# Mutating a nanobody against ribosomal protein L13

The target was 50S ribosomal protein L13 from Cyanidiaceae.

Target sequence: MLINAKDEILGRLASRVVKTLLTQSVTCIEIVQANQIQVTGNKYKNKSYRRHSGRPGGMKIRYFYQIGGKRALEHAIKGMLPKGVKGRQLWRKIRIEA

Starting nanobody, numbered sequentially along the chain: QVQLVETGGGLVQAGGSLRLSCVASGGTSNIAITGWFRQAPGKERDFVAGIELLNGNTYYQDSVKGRFTISRDNAKNTVYLQMNSLKPEDTAVYYCKALVVDEARGGVPVSVWGRGTLVTVSS

Every structure and outcome here came from computational prediction, with nothing measured at the bench.

## Variant 1: L99R, V108E, P109A

In the starting template, CDR3 residues L99 and P109 rested against target C28, and V108 against target R92. P109 also made a backbone hydrogen bond to target R95. Honestly, the triple mutant looked like a wash in the prediction, and the template was kept.

R99 and E108 retained the old packing, and E108 added a salt bridge to target R95. A109 kept the proline's contacts, touched target K93 and hydrogen-bonded to the target backbone at R92. Gains may have offset losses, but the mutations could not be judged separately.

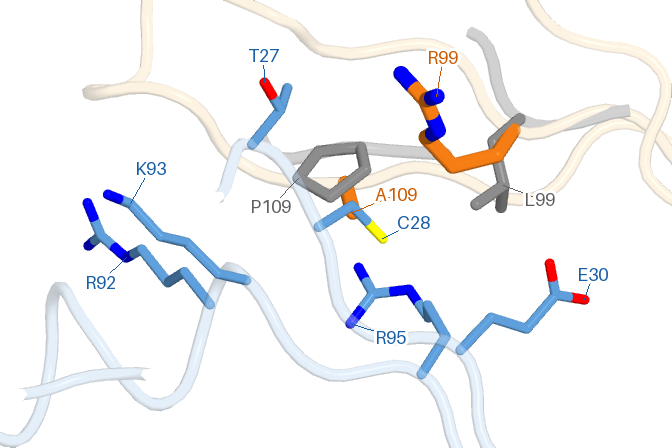
P109A and L99R near target C28, R92, K93 and R95, with old side chains gray, new ones orange and target residues blue. These views use one predicted model apiece and draw its polar contacts as dashes; the text follows the consensus of the predictions, so the two can differ.

## Variant 2: L99K

Lysine replaced the CDR3 leucine lying against target C28. Grafting L99K onto the template was predicted to loosen its grip severely, and it was dropped.

The nanobody could not be placed reliably, leaving no contacts to inspect. Losing leucine's branched, nonpolar surface may have been costly. Charge alone seemed an incomplete explanation, since arginine had been tolerated here alongside two other mutations.

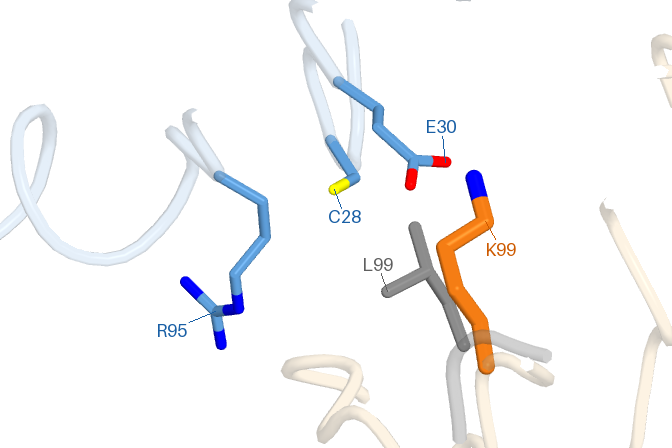
L99K with target C28, E30 and R95.

## Variant 3: Y59R, L99M, S111N

Y59 in CDR2 lay against target L2, while in CDR3 L99 met target C28 and S111 grazed target R95 and E97. According to the structural model, these mutations sharply decreased binding, so the template stood.

No dependable binding arrangement emerged. Disturbing two nonpolar contacts at once was a plausible cause, though no single mutation could be blamed.

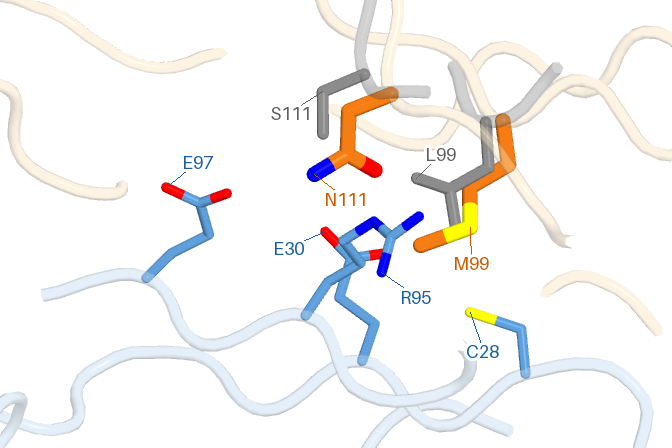
L99M and S111N with target C28, E30, R95 and E97.

## Variant 4: Y59H, K97R

Y59 touched target L2, and K97 in CDR3 both packed against and salt-bridged target E30 and E97. In our computational screen, the pair was predicted to strengthen binding, and it became the template.

H59 stayed on target L2, while R97 kept only the bridge to target E30. Binder I33 and F47 now also reached L2, and binder D46 hydrogen-bonded to target Q33. Binder T34 and W113 lost their contacts with the two glutamates. Fuller burial of the hydrophobic L2 may have outweighed those losses, whichever mutation brought it about.

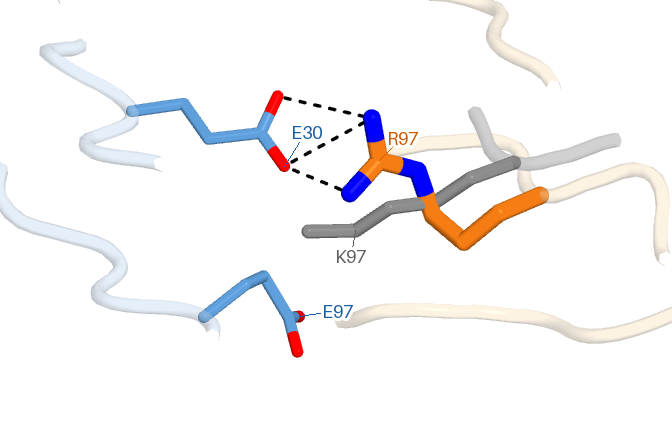
K97R with target E30 and E97.

## Variant 5: R97K, S111P

In this template, R97 paired with target E30, and S111 hydrogen-bonded to target R95 and E97. Status of R97K with S111P: predicted affinity diminished versus the template, and the pair was not kept.

K97 bridged both target glutamates again, but P111, having no hydroxyl or backbone NH, merely leaned on target R95. Binder I33 and F47 left target L2. The lost hydrogen bonds and packing probably cost more than the restored bridge returned.

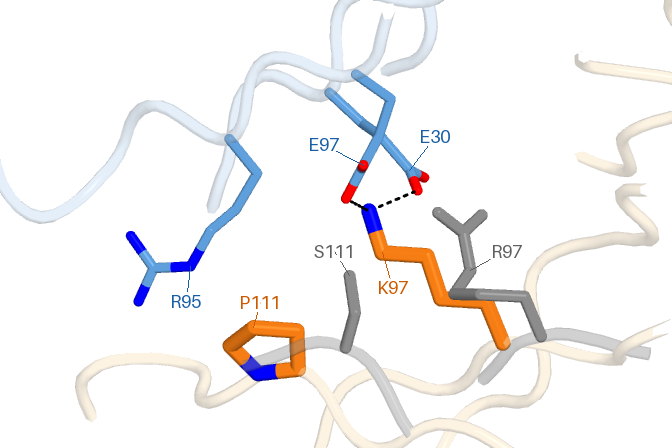
R97K and S111P with target E30, R95 and E97.

## Variant 6: I33G, P109N, S111L

I33 in CDR1 covered target L2, P109 sat against target C28, K93 and R95, and S111 hydrogen-bonded to target R95 and E97. Honestly, the modelled mutant looked like a long step backward, and it was discarded.

Its placement was too uncertain to read. Removing a hydrophobic side chain, a rigid ring and a hydroxyl together could have weakened several anchors while making both loops more flexible.

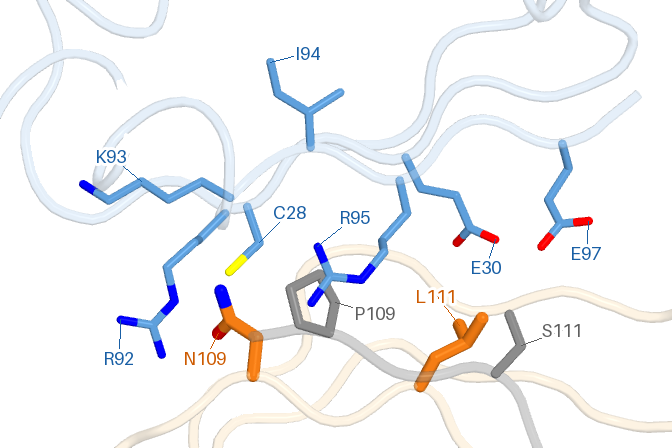
P109N and S111L with target C28, K93, R95 and E97.

## Variant 7: A32R

The small A32 in CDR1 only brushed target C28. Grafting A32R onto the template improved its predicted grip, and the mutation was carried forward.

R32 packed against target C28, and binder V101 shifted there from target T27, while binder D46 lost its bond to target Q33. No new salt bridge appeared, so the benefit likely came from arginine's long hydrocarbon stem reaching a surface that alanine could hardly touch.

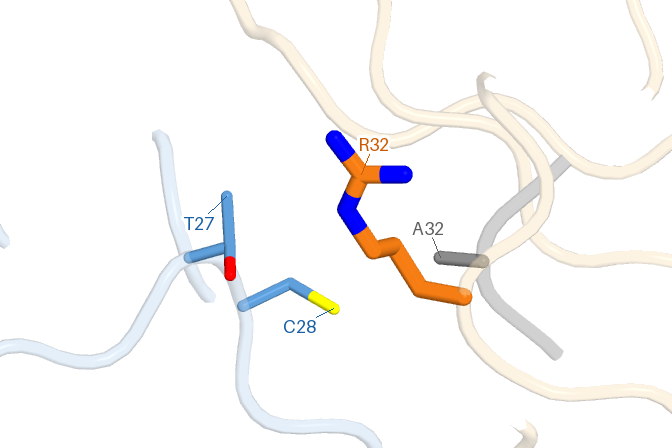
A32R with target T27 and C28.

## Variant 8: R32Y, P109D

R32 and P109 shared target C28, and P109 also met target K93 and R95, with a backbone hydrogen bond to the latter. According to the structural model, the two mutations greatly decreased binding, and neither was retained.

Y32 found no stable partner. D109 formed a salt bridge with target R92 in place of all the proline's contacts, and binder I33 came off target L2. An added charge pair was apparently poor compensation for so much packing.

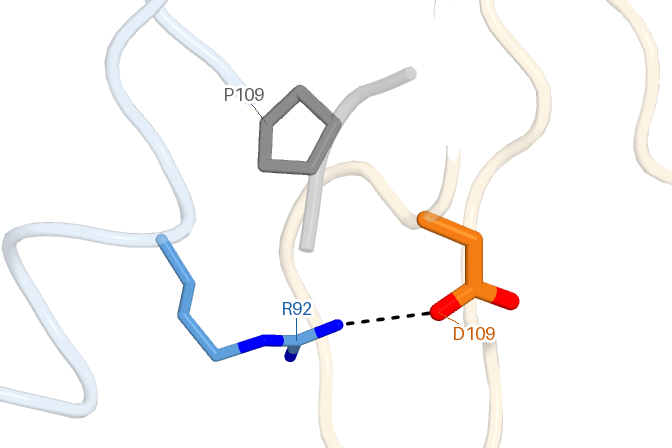
P109D with target R92, the old binder overlaid on the new pose.

## Variant 9: R32E, R97K, V100L

R32 lay on target C28, R97 bridged to target E30, and V100 in CDR3 had no lasting target contact. Our computational screen predicted stronger binding for this combination, which became the template.

E32 still packed against target C28 and added a hydrogen bond to target T27, suggesting that reach mattered more here than positive charge. K97 bridged target E30 and E97, while L100 remained without a steady partner. Binder L99 and V101 gained packing on target C28 and T27, respectively. Adding polar bonds while preserving packing probably helped, but the credit could not be divided.

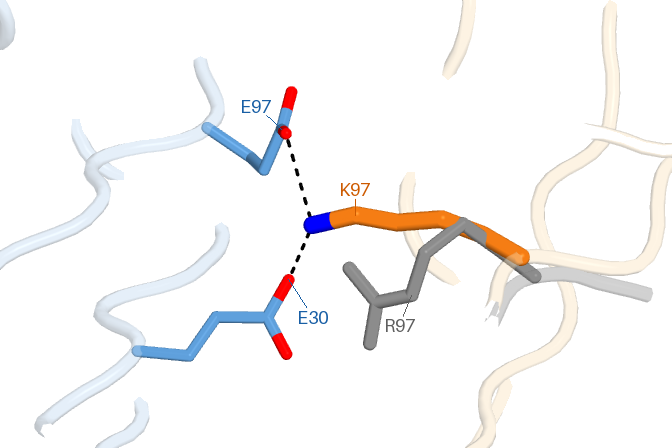
R97K with target E30 and E97.

## Variant 10: K97G, L99D, P109A

K97 bridged target E30 and E97, L99 covered target C28, E30 and R95, and P109 met target C28, K93 and R95. Status of this mutant: computed affinity fell far below that of the template, which stayed.

G97 lost both bridges, and D99 put a negative charge beside target E30. A109 gained a backbone hydrogen bond to target R92 but left C28. Trading attraction for repulsion at this acidic patch was the likeliest problem, though it was not tested alone.

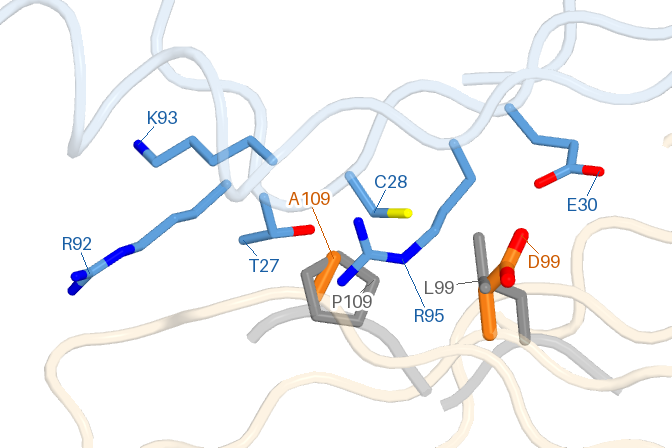
P109A and L99D with target C28, E30, R92, K93 and R95.

## Variant 11: L99Y

Tyrosine replaced the leucine nestled among target C28, E30 and R95. Honestly, L99Y looked like a major setback in the prediction and was set aside.

Y99 touched only target C28. Binder E32 lost target T27 and C28, and binder I33 lost target L2. The larger, rigid ring probably fitted poorly and displaced CDR1, which new contacts at the target glutamates did not make up for.

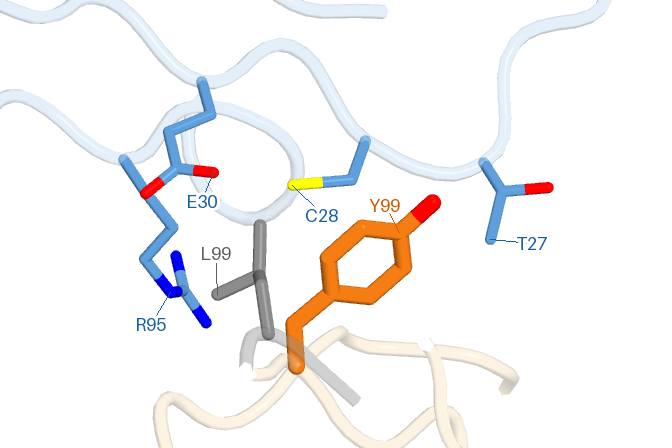
L99Y with target T27, C28, E30 and R95.

## Variant 12: H59D

H59 in CDR2 rested on target L2. Grafting H59D onto the template left its modelled grip about unchanged, so histidine stayed.

D59 instead packed against target N4 and hydrogen-bonded to it. A carboxylate is a natural partner for an asparagine amide, and this contact seemed a fair exchange for the old one.

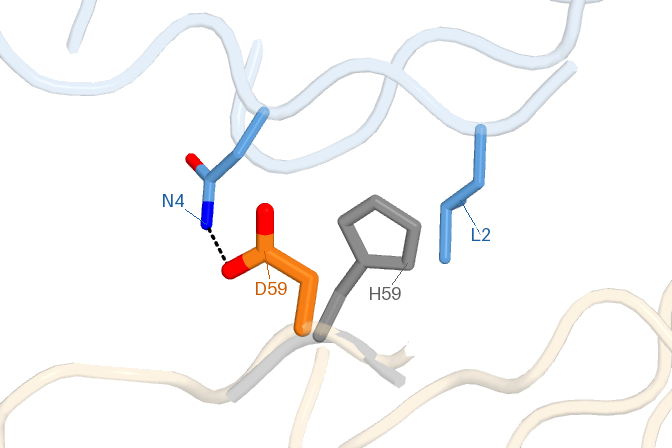
H59D with target L2 and N4.

## Variant 13: S111R

S111 in CDR3 made only glancing contact with target E97 in this template. According to the structural model, S111R decreased binding steeply, and it was rejected.

R111 gained packing, a salt bridge to target E97 and a hydrogen bond to the backbone of target I96, but sat close to the positive target R95. Binder E32 lost its contacts, and binder I33 left target L2. Repulsion and a displaced CDR1 likely outweighed the local gains.

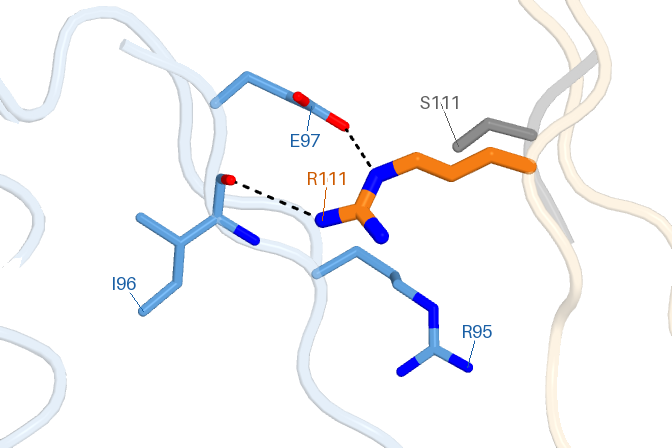
S111R with target R95, I96 and E97.

## Variant 14: I33P, P109R

I33 covered target M1 and L2, while P109 lay against target C28, K93 and R95. In our computational screen, the pair was predicted to weaken binding drastically, and it went no further.

P33 had no stable contact, and its neighbor E32 let go of target T27 and C28. R109 kept target C28 and the backbone bond to R95 but lost the remaining packing. Proline may have distorted CDR1 just as its removal loosened CDR3.

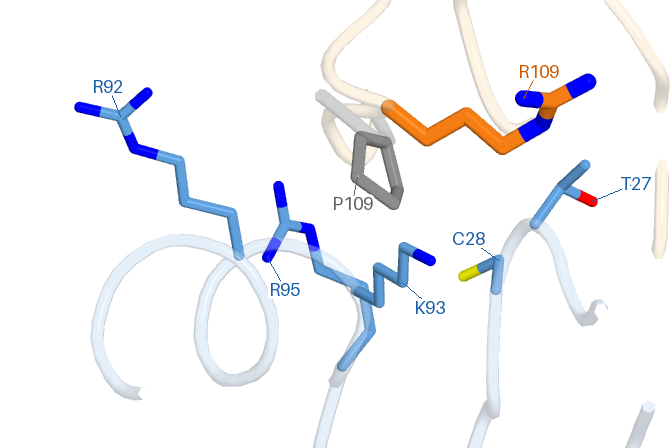
P109R with target C28, K93 and R95.

## Variant 15: L99A, V101I

Within CDR3, L99 touched target C28, E30 and R95, and V101 touched target T27 and C28. Status of L99A with V101I: expected affinity diminished, leaving the template in place.

A99 scarcely reached target C28 and E30, I101 held only target T27, and binder E32 also slipped off C28. Thinner packing around that cysteine probably explained the decline.

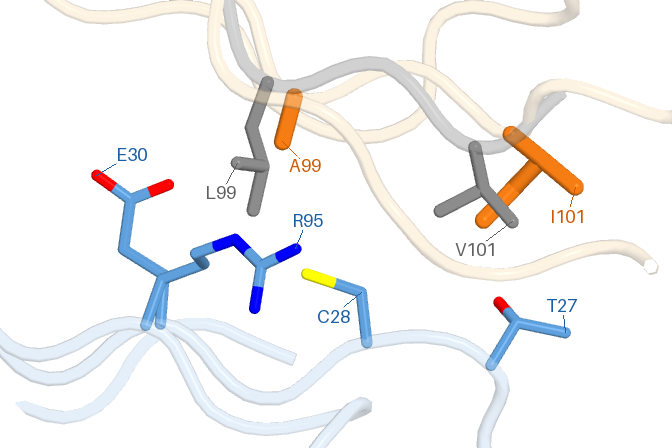
L99A and V101I with target T27, C28, E30 and R95.

## Variant 16: G107N, P109R

G107 in CDR3 skimmed target T27, and P109 packed against target C28, K93 and R95. Honestly, this mutant looked like a large step backward when modelled, and it was not adopted.

N107 made no steady contact. R109 added hydrogen bonds to the target backbone at T27 and R92, but no longer packed against R95, and binder V101 lost target T27 and C28. The loop may have rearranged at the expense of its nonpolar contacts.

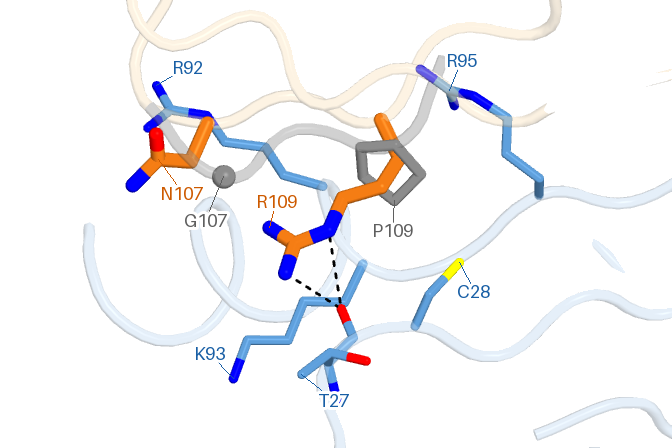
P109R and G107N with target T27, C28, R92, K93 and R95.

## Variant 17: H59W

Tryptophan replaced the CDR2 histidine beside target L2. Grafting H59W onto the template greatly loosened its predicted grip, so histidine remained.

W59 packed against target L2 and N4 and hydrogen-bonded to the L2 backbone, while binder V101 lost target T27. These contacts did not explain so large a drop, although the bulky indole may have strained the fit.

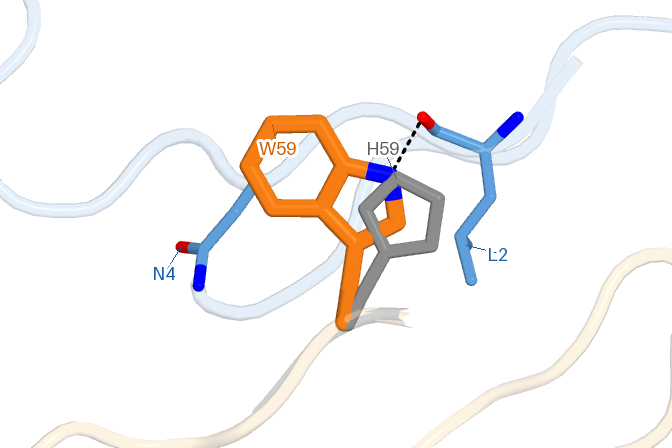
H59W with target L2 and N4.

## Variant 18: E32P

E32 in CDR1 hydrogen-bonded to target T27 and lay against target C28. According to the structural model, E32P decreased binding by a wide margin, and it was dropped.

P32 held neither contact. Binder I33, E52 and V101 also lost packing on target L2, M1 and C28, respectively. Proline's short reach and restricted backbone likely unsettled CDR1 and the adjoining loops.

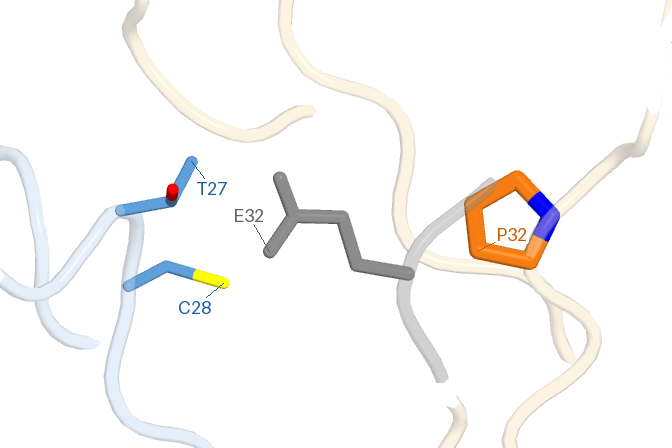
E32P with target T27 and C28.

## Variant 19: P109R

P109, seated against target C28, K93 and R95 with a backbone hydrogen bond to R95, was mutated alone. Our computational screen predicted weaker binding for P109R, and proline was retained.

R109 hydrogen-bonded to the target backbone at T27 and R92 but lost R95, and binder V101 left target T27 and C28. Proline's compact ring probably held CDR3 in a better packing shape. The loss was milder than in variants 14 and 16, suggesting that I33P and G107N had added harm of their own.

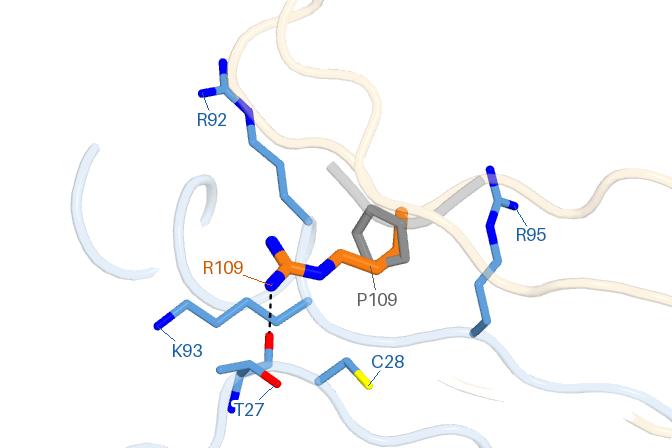
P109R with target T27, C28, R92, K93 and R95.

## The final design

Variant 9 was the best overall, with a confidently modelled interface and far better predicted binding than the start. Its net mutations were A32E, Y59H and V100L, position 97 having returned to lysine.

Final sequence: QVQLVETGGGLVQAGGSLRLSCVASGGTSNIEITGWFRQAPGKERDFVAGIELLNGNTHYQDSVKGRFTISRDNAKNTVYLQMNSLKPEDTAVYYCKALLVDEARGGVPVSVWGRGTLVTVSS

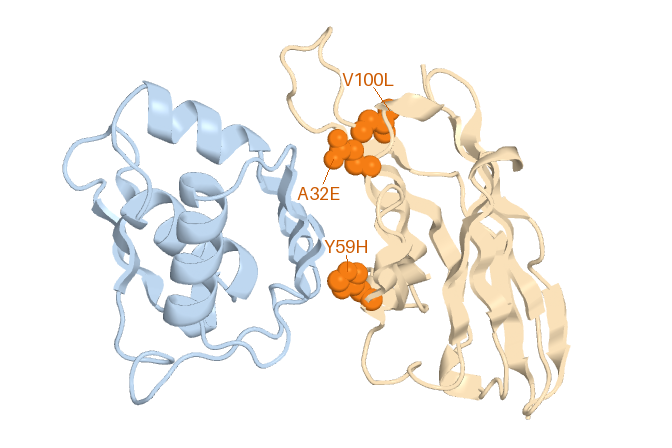
The whole final complex, with the target pale blue, the binder pale orange and side chains that differ from the start as orange spheres.

## What this target wanted from a binder

The predictions favored close packing around target L2 and C28. Binder I33, F47, E52 and H59 surrounded L2, and position 59 accepted histidine or aspartate but not tryptophan. Around C28, they favored binder L99, V101 and P109, plus a side chain at 32 long enough to reach the cysteine, such as arginine or glutamate.

Target E30 and E97 were best served by a positive residue at binder 97, with both lysine and arginine appearing in improved variants. Binder F37 on target E97, D62 on target K6 and V108 on target R92 completed the interface, though none was tested alone.

The predictions disfavored lysine or tyrosine at binder 99, proline in place of E32 or I33, and arginine at 109 or 111. Every variant that replaced the small S111 fared worse. Above all, new salt bridges and hydrogen bonds did not improve predicted binding when they came at the price of packing around target L2 and C28.